# Reshaping a nanobody against a toxin's helical face

The nanobody covers a mostly helical surface of its target, a toxin, where hydrophobic side chains lie among charged ones and a short stretch of strand adjoins the helices.

Target sequence: MVQCKFTNSAKRDLEDITDYTLKHWGRQQTIKYLDEIHNKAMALSLNPNIGTLRNDIYPTLLSFPTKKHILYYLKQEYGIIIVRVLHKHMYYKLHNFPNLNNLK

Starting nanobody: QVQLVESGGGMVQPGGSLRLSCAASGFIFNSYIMSWVRRAPGKGPEWVSYIWPSNSYGYYADSVKGRFTISRDNAKNTLYLQMNSLKPEDTALYYCARVDTRTYKDDYWGQGTQVTVSS

The predicted pose of the binder on its target:
């Protein structure tokens, strides 16, 4: 059975998204958007190669957009691990990503 | 008929712990986002936490982050809330709720279980 895991940094990103969307859009739209993110993450677990390769950030890193954010993930034997969930307009460099060498 | 039955509430001192349970029946439990909602005396409902159907990660209100942990056992149709480091302001009637897949509103909840945190 395929799994979709999230790093601690990705979990914090999701918490930030939750806080922002609750404040600005209310509870129902927040749950809806989180549901869309979770559904996209599961779809990527089943078909990881539909993402865009981002070797410019980290070797083998993949990305795939949601409505307002980009899911950054790595392929794993069990499925995928999502390493960051960053806003589409956010400037990103290597320091915006956790240490990816020790992921499970 | 959808039924949600909360249990595990009680009286506890500040700093203490409780584990709430919610027995679900009458629907396909593992198809629904589930939530905990609380109502303190004289206050409106306050959402506490959500959990996705696939035993995914919980999302928490700021007031409970780091102290509460939501979990679910889809084989037992049961939702849980582990509450640690309880404070007097956590005193409330705690409800288990089902999130409607179309509207994303809580469409069913139980009678609640009382949690009282006092010295």
């Amino acid at each position: 059975m395929v799994q979709c895991k999230f790093t601690n940094s990705a979990k914090r990103d999701l918490e930030d998204i939750t806080d922002y969307t609750l404040k600005h859009w209310g509870r129902q739209q927040t749950i809806k958007y989180l549901d869309e993110i979770h559904n996209k993450a599961m779809a990527l677990s089943l078909n990881p190669n539909i993402g865009t390769l981002r070797n410019d950030i980290y070797p083998t890193l993949l990305s795939f957009p949601t409505k307002k954010h980009i899911l950054y993930y790595l392929k794993q034997e069990y499925g995928i691990i999502i390493v960051r969930v960053l806003h589409k307009h956010m400037y990103y460099k290597l320091h915006n990503f956790p240490n990816l060498n020790n992921l499970k | 008929q959808v039924q949600l039955v909360e249990s595990g509430g009680g009286m506890v001192q500040p700093g203490g712990s409780l584990r709430l349970s919610c027995a679900a029946s009458g629907f396909i439990f593992n198809s629904y986002i589930m939530s905990w909602v609380r109502r303190a005396p004289g206050k409106g409902p306050e959402w506490v936490s959500y959990i996705w159907p696939s035993n995914s990660y919980g999302y928490y209100a700021d007031s409970v982050k780091g102290r509460f942990t939501i979990s679910r056992d889809n084989a037992k149709n049961t939702l849980y809330l582990q509450m640690n480091s309880l404070k007097p302001e956590d005193t409330a009637l705690y409800y288990c709720a089902r999130v409607d897949t179309r509207t994303y509103k809580d469409d069913y909840w139980g009678q609640g279980t009382q949690v009282t945190v006092s010295s």

All structures and binding effects here are computed, and only experiments could confirm them. Numbering is sequential along each chain and follows no antibody scheme. Each candidate makes replacements in the running best, which is initially the starting nanobody.

## The CDR2 and CDR3 loops against the helices

Binder Tyr50 hydrogen-bonds to target Arg27 and touches Ile31, while binder Tyr59 meets target Leu14, Leu34 and His38. How would Tyr50Arg with Tyr59Phe change engagement?

Predicted engagement weakens greatly, and no reliable pose emerges. Arginine may repel target Arg27, and phenylalanine cannot keep tyrosine's hydrogen bond to His38.

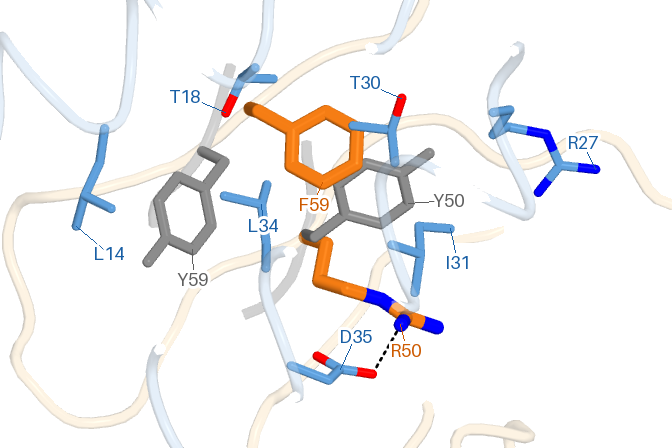
Tyr50Arg and Tyr59Phe, with old side chains gray, new ones orange and target residues, including Arg27 and Leu34, blue. These views use one predicted model apiece and draw its polar contacts as dashes; the description keeps to bonds found in a majority of the models.

Binder Tyr57 touches target Phe6 and Lys11, binder Tyr104 hydrogen-bonds to target Asp35, and binder Asp106 pairs with target Arg27. Does combining Tyr57Gln, Tyr104Trp and Asp106Ser strengthen, weaken or preserve binding?

It weakens binding severely, by this estimate. The complex cannot be placed with confidence, though losing the salt bridge is one plausible cause.

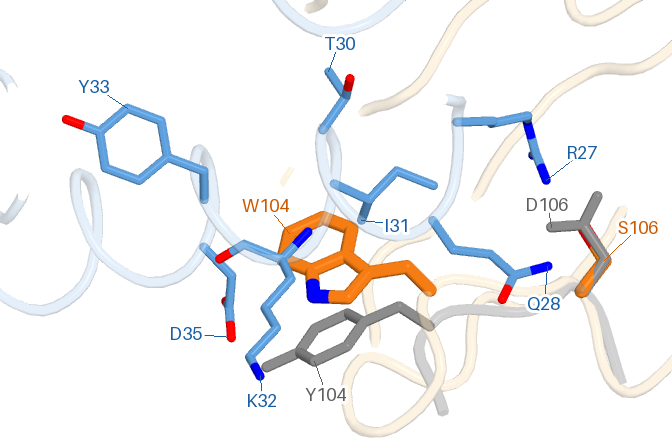
Tyr104Trp and Asp106Ser, laid onto the earlier pose near target Arg27 and Asp35.

Binder Trp52 rests against target Asp35 and His38, and binder Tyr104 against target Ile31, Lys32 and Asp35. Is Trp52Thr with Tyr104Gln predicted to improve on the running best?

No, it is a large step backward, with no dependable pose. Removing two broad rings at once probably sacrifices too much packing.

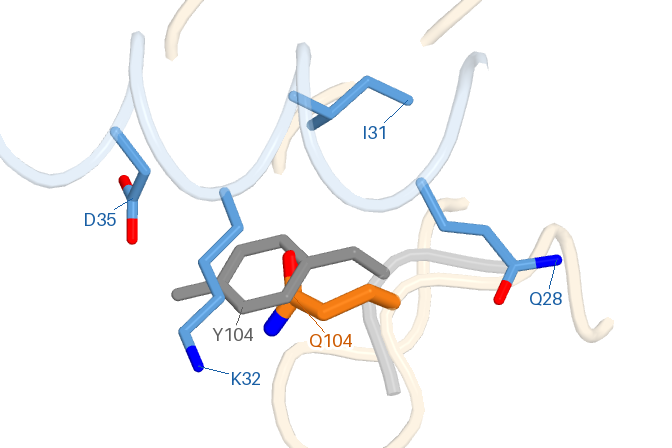
Tyr104Gln, laid onto the earlier pose beside target Ile31, Lys32 and Asp35.

Binder Tyr50, Tyr57 and Tyr104 hydrogen-bond to the target's Arg27, Phe6 backbone and Asp35, respectively. What do Tyr50Glu, Tyr57Val and Tyr104Arg do to complex formation?

It is predicted to be disfavoured. Glu50 makes a salt bridge with target Arg27, but Val57 touches only target Glu15, and Arg104 sits near target Lys32. Repulsion there and the lost hydrogen bonds may outweigh the new charge pair.

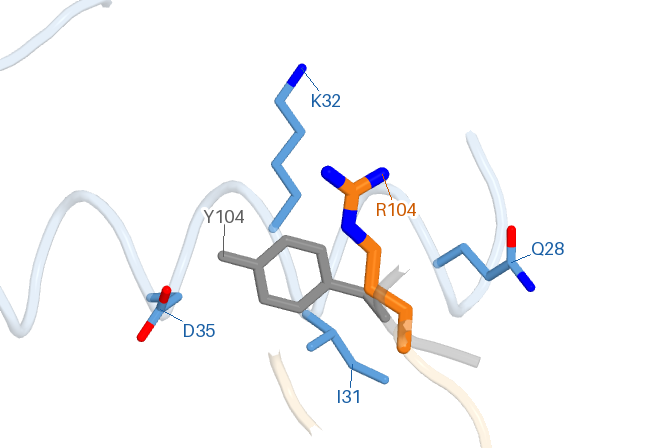
Tyr104Arg among target Gln28, Ile31, Lys32 and Asp35.

Binder Tyr104 lies across target Ile31, Lys32 and Asp35, and binder Asp106 offsets the charge of target Arg27. Is Tyr104Arg with Asp106Gln worth synthesizing for tighter binding?

No, it is expected to bind far worse. No convincing pose is found, but a more positive CDR3 plausibly suits target Arg27 and Lys32 poorly.

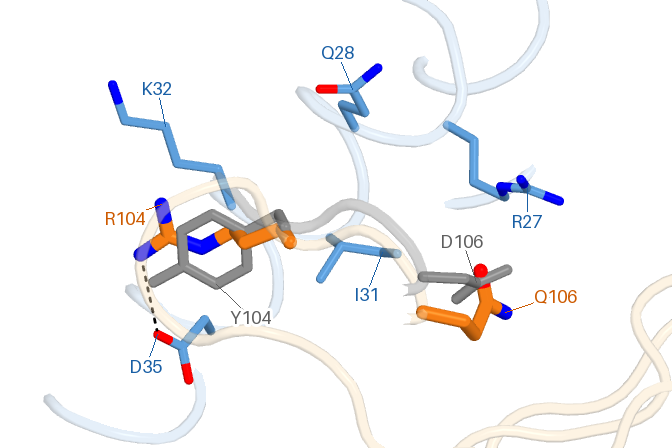
Tyr104Arg and Asp106Gln with target Arg27, Lys32 and Asp35.

Binder Tyr57 leans on target Phe6 and Lys11, while binder Val99 grazes target Ile31. Would Tyr57Arg with Val99Leu make binding worse or better?

Worse, as modelled. Arg57 loses target Phe6 and brings a positive charge beside Lys11, a likely penalty despite a new hydrogen bond from binder Asn55 to target His38. Leu99 remains marginal to the interface.

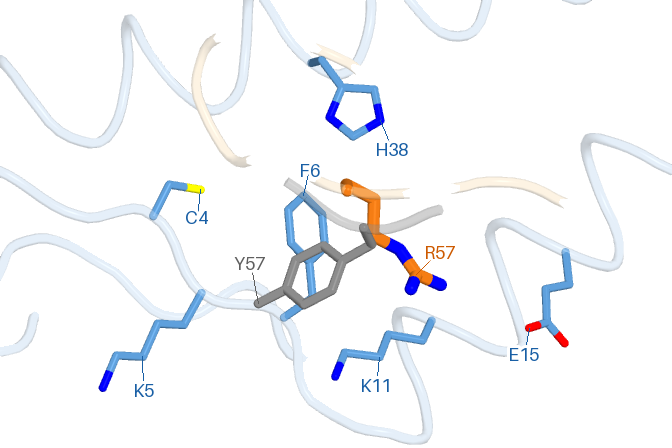
Tyr57Arg near target Phe6, Lys11 and Glu15.

Binder Tyr59 hydrogen-bonds to target His38, whereas binder Ser35 and Val99 hardly reach the toxin. How would Ser35Asp, Tyr59Ile and Val99Ala change engagement?

Predicted engagement is about unchanged, so the starting design stays. Ile59 touches target Thr18 and Leu34, and the other new residues make no lasting contact. Binder Trp52 gains target Phe6, Leu14 and a hydrogen bond to the Leu34 backbone, perhaps compensating for the lost tyrosine.

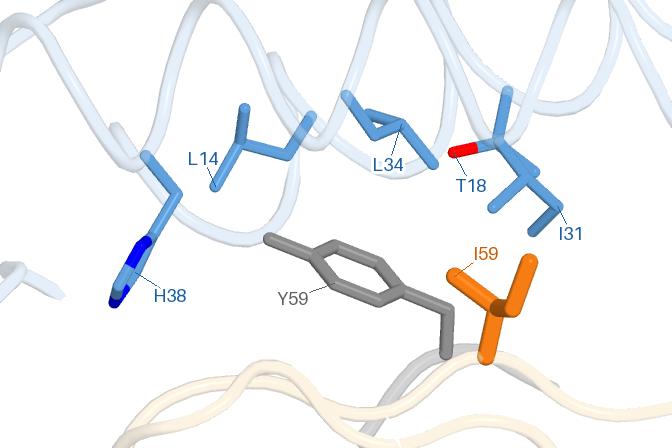
Tyr59Ile near target Thr18, Leu34 and His38.

Binder Tyr57 hydrogen-bonds to the target's Phe6 backbone, and binder Asp106 forms a salt bridge with target Arg27. What is the best estimate for binding with Tyr57Leu and Asp106Tyr?

It is much weaker, by this estimate, and the pose is uncertain. Neither new side chain can reproduce its predecessor's polar interaction, which may explain the drop.

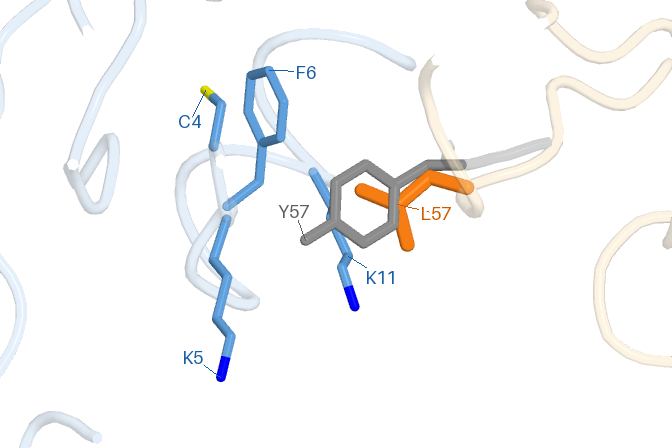
Tyr57Leu, laid onto the earlier pose beside target Phe6 and Lys11.

Binder Tyr57, Tyr59 and Tyr104 cover target residues including Phe6, Leu34 and Ile31, respectively. Are Tyr57Phe, Tyr59Asp and Tyr104Arg together a predicted improvement?

No, a step backward. The nanobody shifts, with Phe57 against target Lys11, Leu14 and Glu15. Binder Asp59 approaches target Glu15 and Asp19, and binder Arg104 approaches target Lys32, suggesting repulsion at both sites.

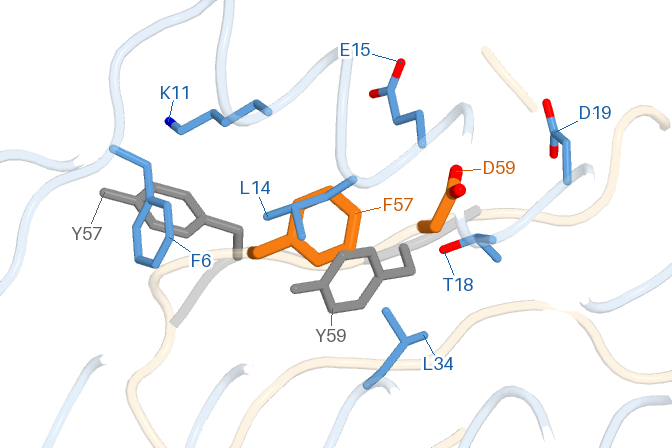
Tyr57Phe and Tyr59Asp near target Leu14, Glu15 and Asp19.

## Around target Phe6, Leu14 and Leu34

Binder Ile33 touches target Asp35, and binder Tyr57 lies against target Phe6 and Lys11. How do Ile33Leu and Tyr57Trp affect complex formation?

It is predicted to be favoured, and this candidate becomes the running best. Leu33 keeps the same contact, while Trp57 hydrogen-bonds to the target's Lys11 backbone and reaches Leu14 and Leu34. Binder Trp52 trades target Asp35 for Phe6, Leu14 and a bond to the Leu34 backbone. Fuller burial of this hydrophobic patch is a likely reason.

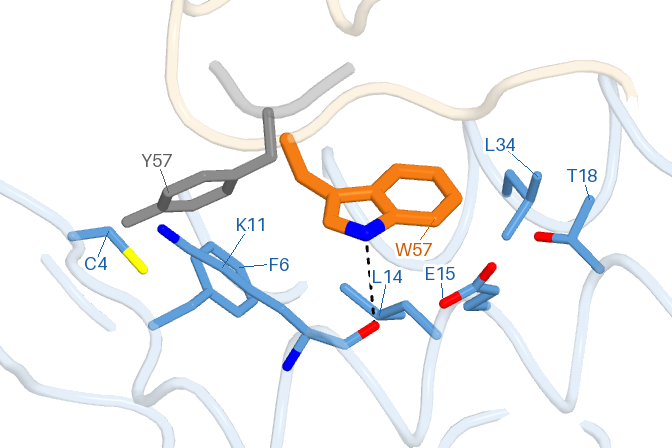
Tyr57Trp among target Lys11, Leu14 and Leu34.

Binder Trp52 and Trp57 now share target Leu14 and Leu34, and binder Lys105 touches target Gln28. Is a candidate with Trp52His, Trp57Ile and Lys105Leu worth making for tighter binding?

No, it is predicted to bind worse. In a shifted pose, His52 hydrogen-bonds to target Asp35, Ile57 meets target Phe6 and His38, and binder Leu105 keeps the old contact. The smaller CDR2 side chains both leave the target leucines, which probably costs packing.

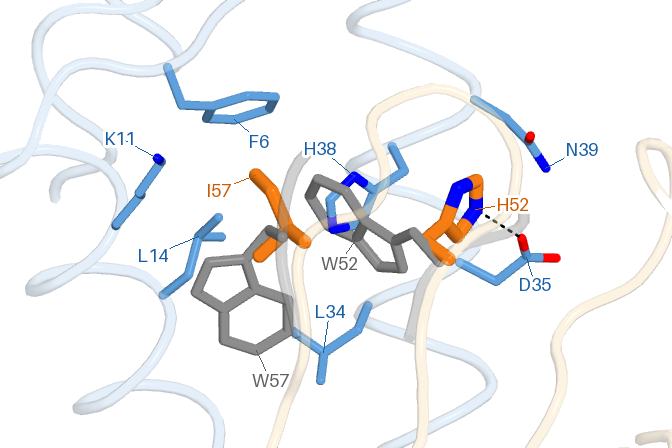
Trp52His and Trp57Ile near target Phe6, Asp35 and His38.

Binder Ser56 touches target Phe6, while binder Trp57 and Tyr104 hydrogen-bond to the target's Lys11 backbone and Asp35, respectively. Would Ser56Asp, Trp57Tyr and Tyr104Val make binding worse or better?

Better, by prediction, and all three are carried forward. Tyr57 sits differently than at the start, hydrogen-bonding to target Thr18 and the backbone of Leu14 and Glu15. Binder Asp56 keeps target Phe6, Val104 covers target Gln28, Ile31 and Lys32, and binder Tyr50 regains target Arg27 and Ile31. The added hydrogen bonds may outweigh the one lost at target Asp35.

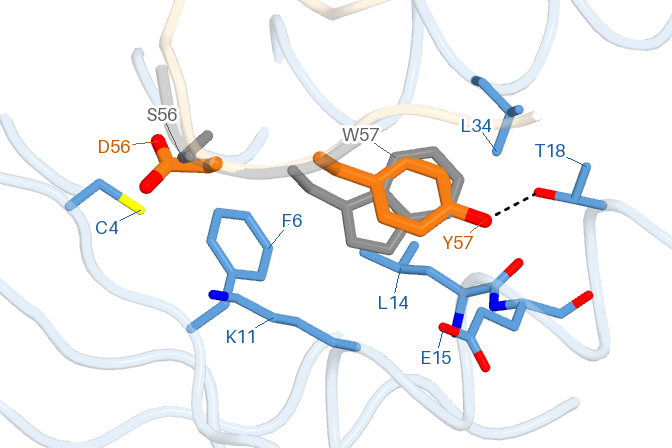
Trp57Tyr and Ser56Asp with target Phe6, Leu14, Glu15 and Thr18.

Binder Tyr57 now bonds to the helix at target Thr18, binder Arg102 skims target Lys32, and binder Val104 covers target Ile31. How would Tyr57Thr, Arg102Asp and Val104Ile change engagement?

Computed engagement falls sharply, leaving no trustworthy pose. Threonine has a hydroxyl but is probably too short to stand in for tyrosine, although the other replacements may contribute.

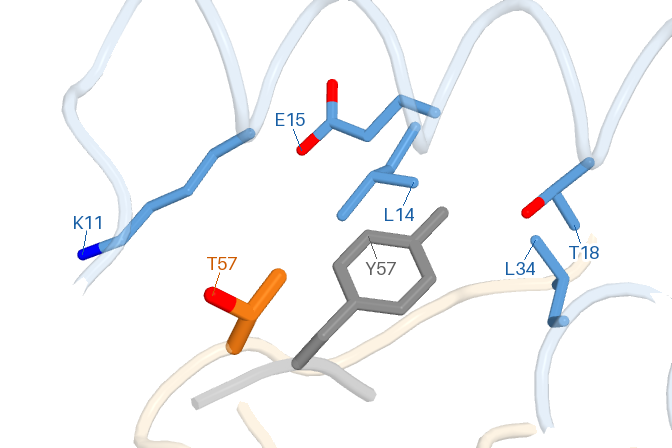
Tyr57Thr with target Leu14, Glu15 and Thr18.

Binder Tyr57 nestles against target Leu14, Glu15 and Leu34, while binder Asp100 has no consistent target partner. Does Tyr57Ile with Asp100Ser strengthen, weaken or preserve binding?

It weakens binding greatly, by this estimate. The pose moves, and Ile57 touches target Phe6, Lys11 and Leu14 without hydrogen bonds. Binder Trp52 loses target Phe6, Ile37 and its backbone bond, suggesting that the two aromatic positions support each other.

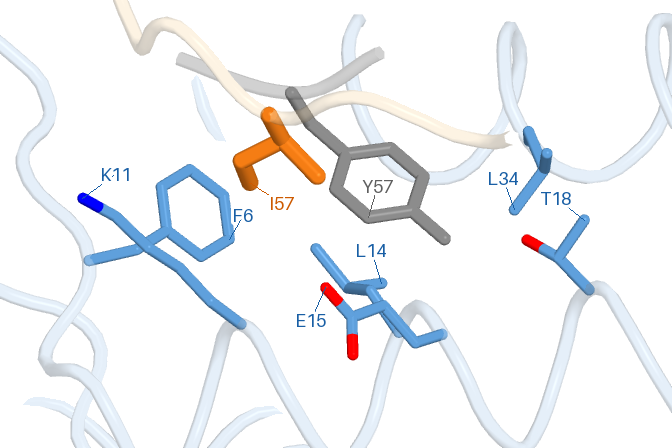
Tyr57Ile near target Phe6, Lys11 and Leu14.

## Across the face from target Thr18 to Asp35

Binder Trp52 hydrogen-bonds to the target's Leu34 backbone, and binder Tyr59 and Val104 both touch target Ile31. Are Trp52Phe, Tyr59Leu and Val104Tyr predicted to improve on the running best?

No, they are a large step backward. Tyr104 recovers its bond to target Asp35, and Leu59 retains target Thr18 and Leu34. However, binder Phe52 lacks tryptophan's ring NH for the backbone bond and misses target Phe6, Leu14 and Ile37, which may be the greater loss.

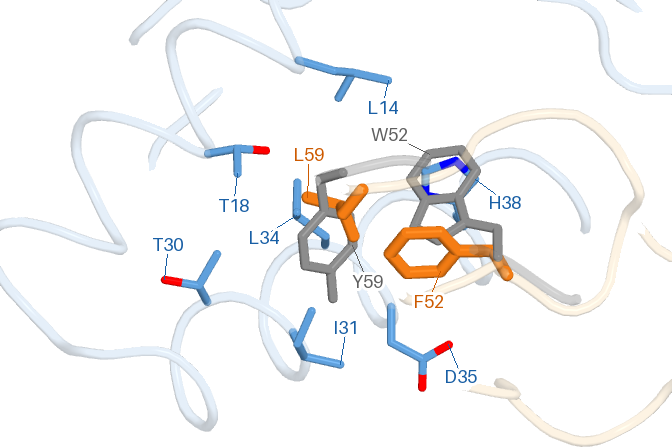
Trp52Phe and Tyr59Leu near target Thr18, Leu34 and His38.

Binder Tyr59 contacts target Thr18, Ile31 and Leu34, while binder Val104 rests on target Lys32, which binder Arg102 only brushes. What do Tyr59Phe, Arg102Val and Val104Gly do to complex formation?

It is predicted to be strongly disfavoured. Phe59 keeps target Thr18 and Leu34, and the backbone of binder Val102 bonds to target Lys32. But Gly104 scarcely reaches the toxin, and binder Tyr57 swaps its backbone partners for target Lys11. Lost packing and a looser CDR3 are plausible causes.

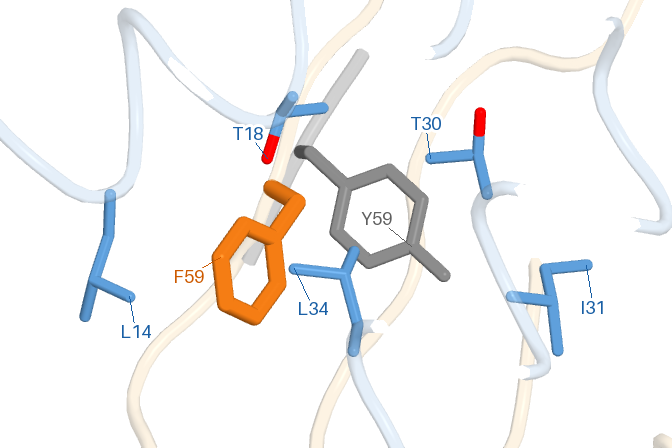
Tyr59Phe beside target Thr18, Ile31 and Leu34.

Binder Ser54 lightly touches target His38, and binder Tyr57 bonds to target Leu14, Glu15 and Thr18. Is Ser54Asn with Tyr57Lys worth synthesizing for tighter binding?

No, its predicted binding is far worse, with no well-defined pose. Lysine probably fits badly among the target's leucines and near its Lys11.

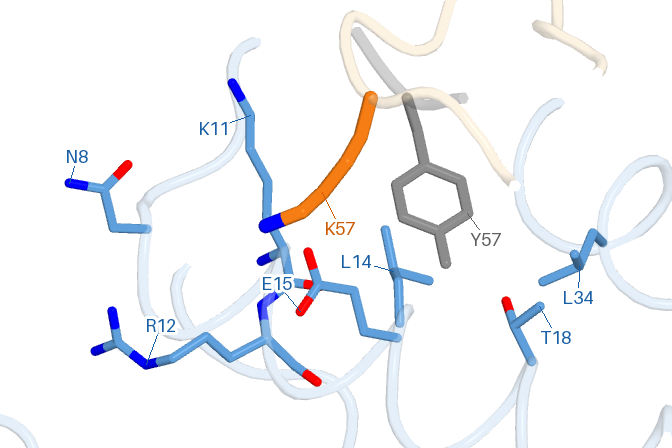
Tyr57Lys, laid onto the earlier pose near target Lys11, Leu14 and Leu34.

Binder Asn55 makes no stable target contact, binder Asp56 touches target Phe6, and binder Val104 meets target Gln28, Ile31 and Lys32. Would Asn55Gly, Asp56Leu and Val104Tyr make binding worse or better?

Better, as computed, and all three are kept. Gly55 has no steady contact either, but Leu56 covers target Cys4 and Phe6, likely a better match for these nonpolar residues than aspartate. Binder Tyr104 hydrogen-bonds to target Asp35 and, through its backbone, to Gln28. The contribution of each replacement cannot be separated.

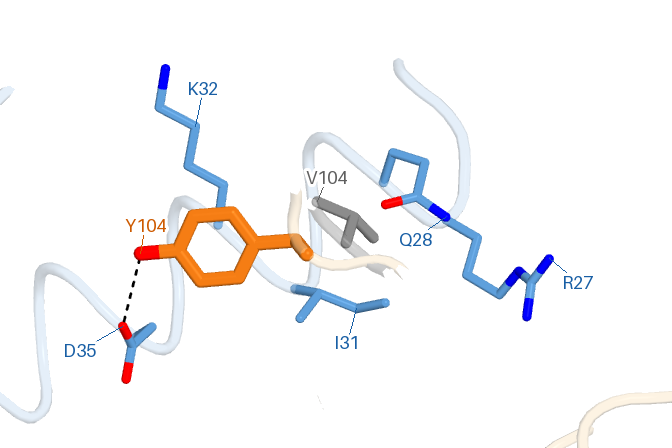
Val104Tyr among target Gln28, Ile31, Lys32 and Asp35.

## The whole interface

This last candidate is the best overall, with a confidently modelled interface and far better predicted binding than the start. Its net replacements are Ile33Leu, Asn55Gly and Ser56Leu.

Final nanobody: QVQLVESGGGMVQPGGSLRLSCAASGFIFNSYLMSWVRRAPGKGPEWVSYIWPSGLYGYYADSVKGRFTISRDNAKNTLYLQMNSLKPEDTALYYCARVDTRTYKDDYWGQGTQVTVSS

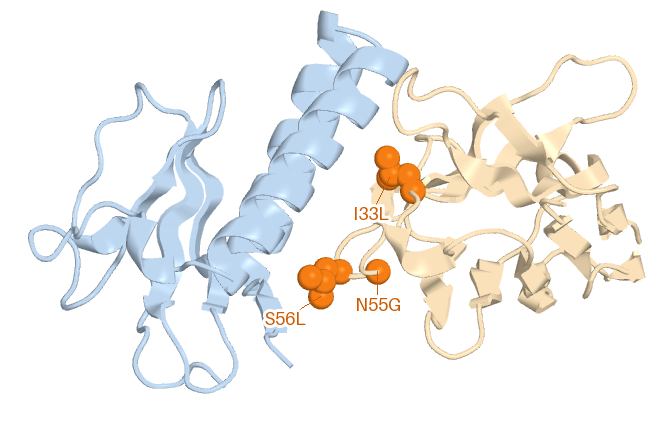
The final complex, with the target pale blue, the binder pale orange and side chains that differ from the start as orange spheres.

The predictions favour an aromatic CDR2 over the target's Leu14 and Leu34. Binder Trp52 and Tyr57 each combine broad packing with hydrogen bonding to the target backbone. Tryptophan is also accommodated at 57, but every candidate with another residue there, or a smaller one at 52, fares worse, always alongside other replacements.

Around this core, the favoured design sets binder Tyr50 against target Arg27, a nonpolar Leu56 against target Cys4 and Phe6, and binder Tyr59 against target Thr18 and Leu34, where isoleucine is tolerated in one combination. Binder position 104 appears to need a side chain that covers target Ile31 and Lys32: valine can serve, and tyrosine adds a bond to Asp35. In the framework, Trp47 rests on target Leu22 and Arg27, and Lys65 pairs with target Asp19.

The predictions argue against positive charge at binder positions 50, 57 and 104, negative charge at 59, and glycine at 104. They also suggest keeping binder Asp106, since every candidate replacing it fares far worse, although its salt bridge is not among the final design's main contacts.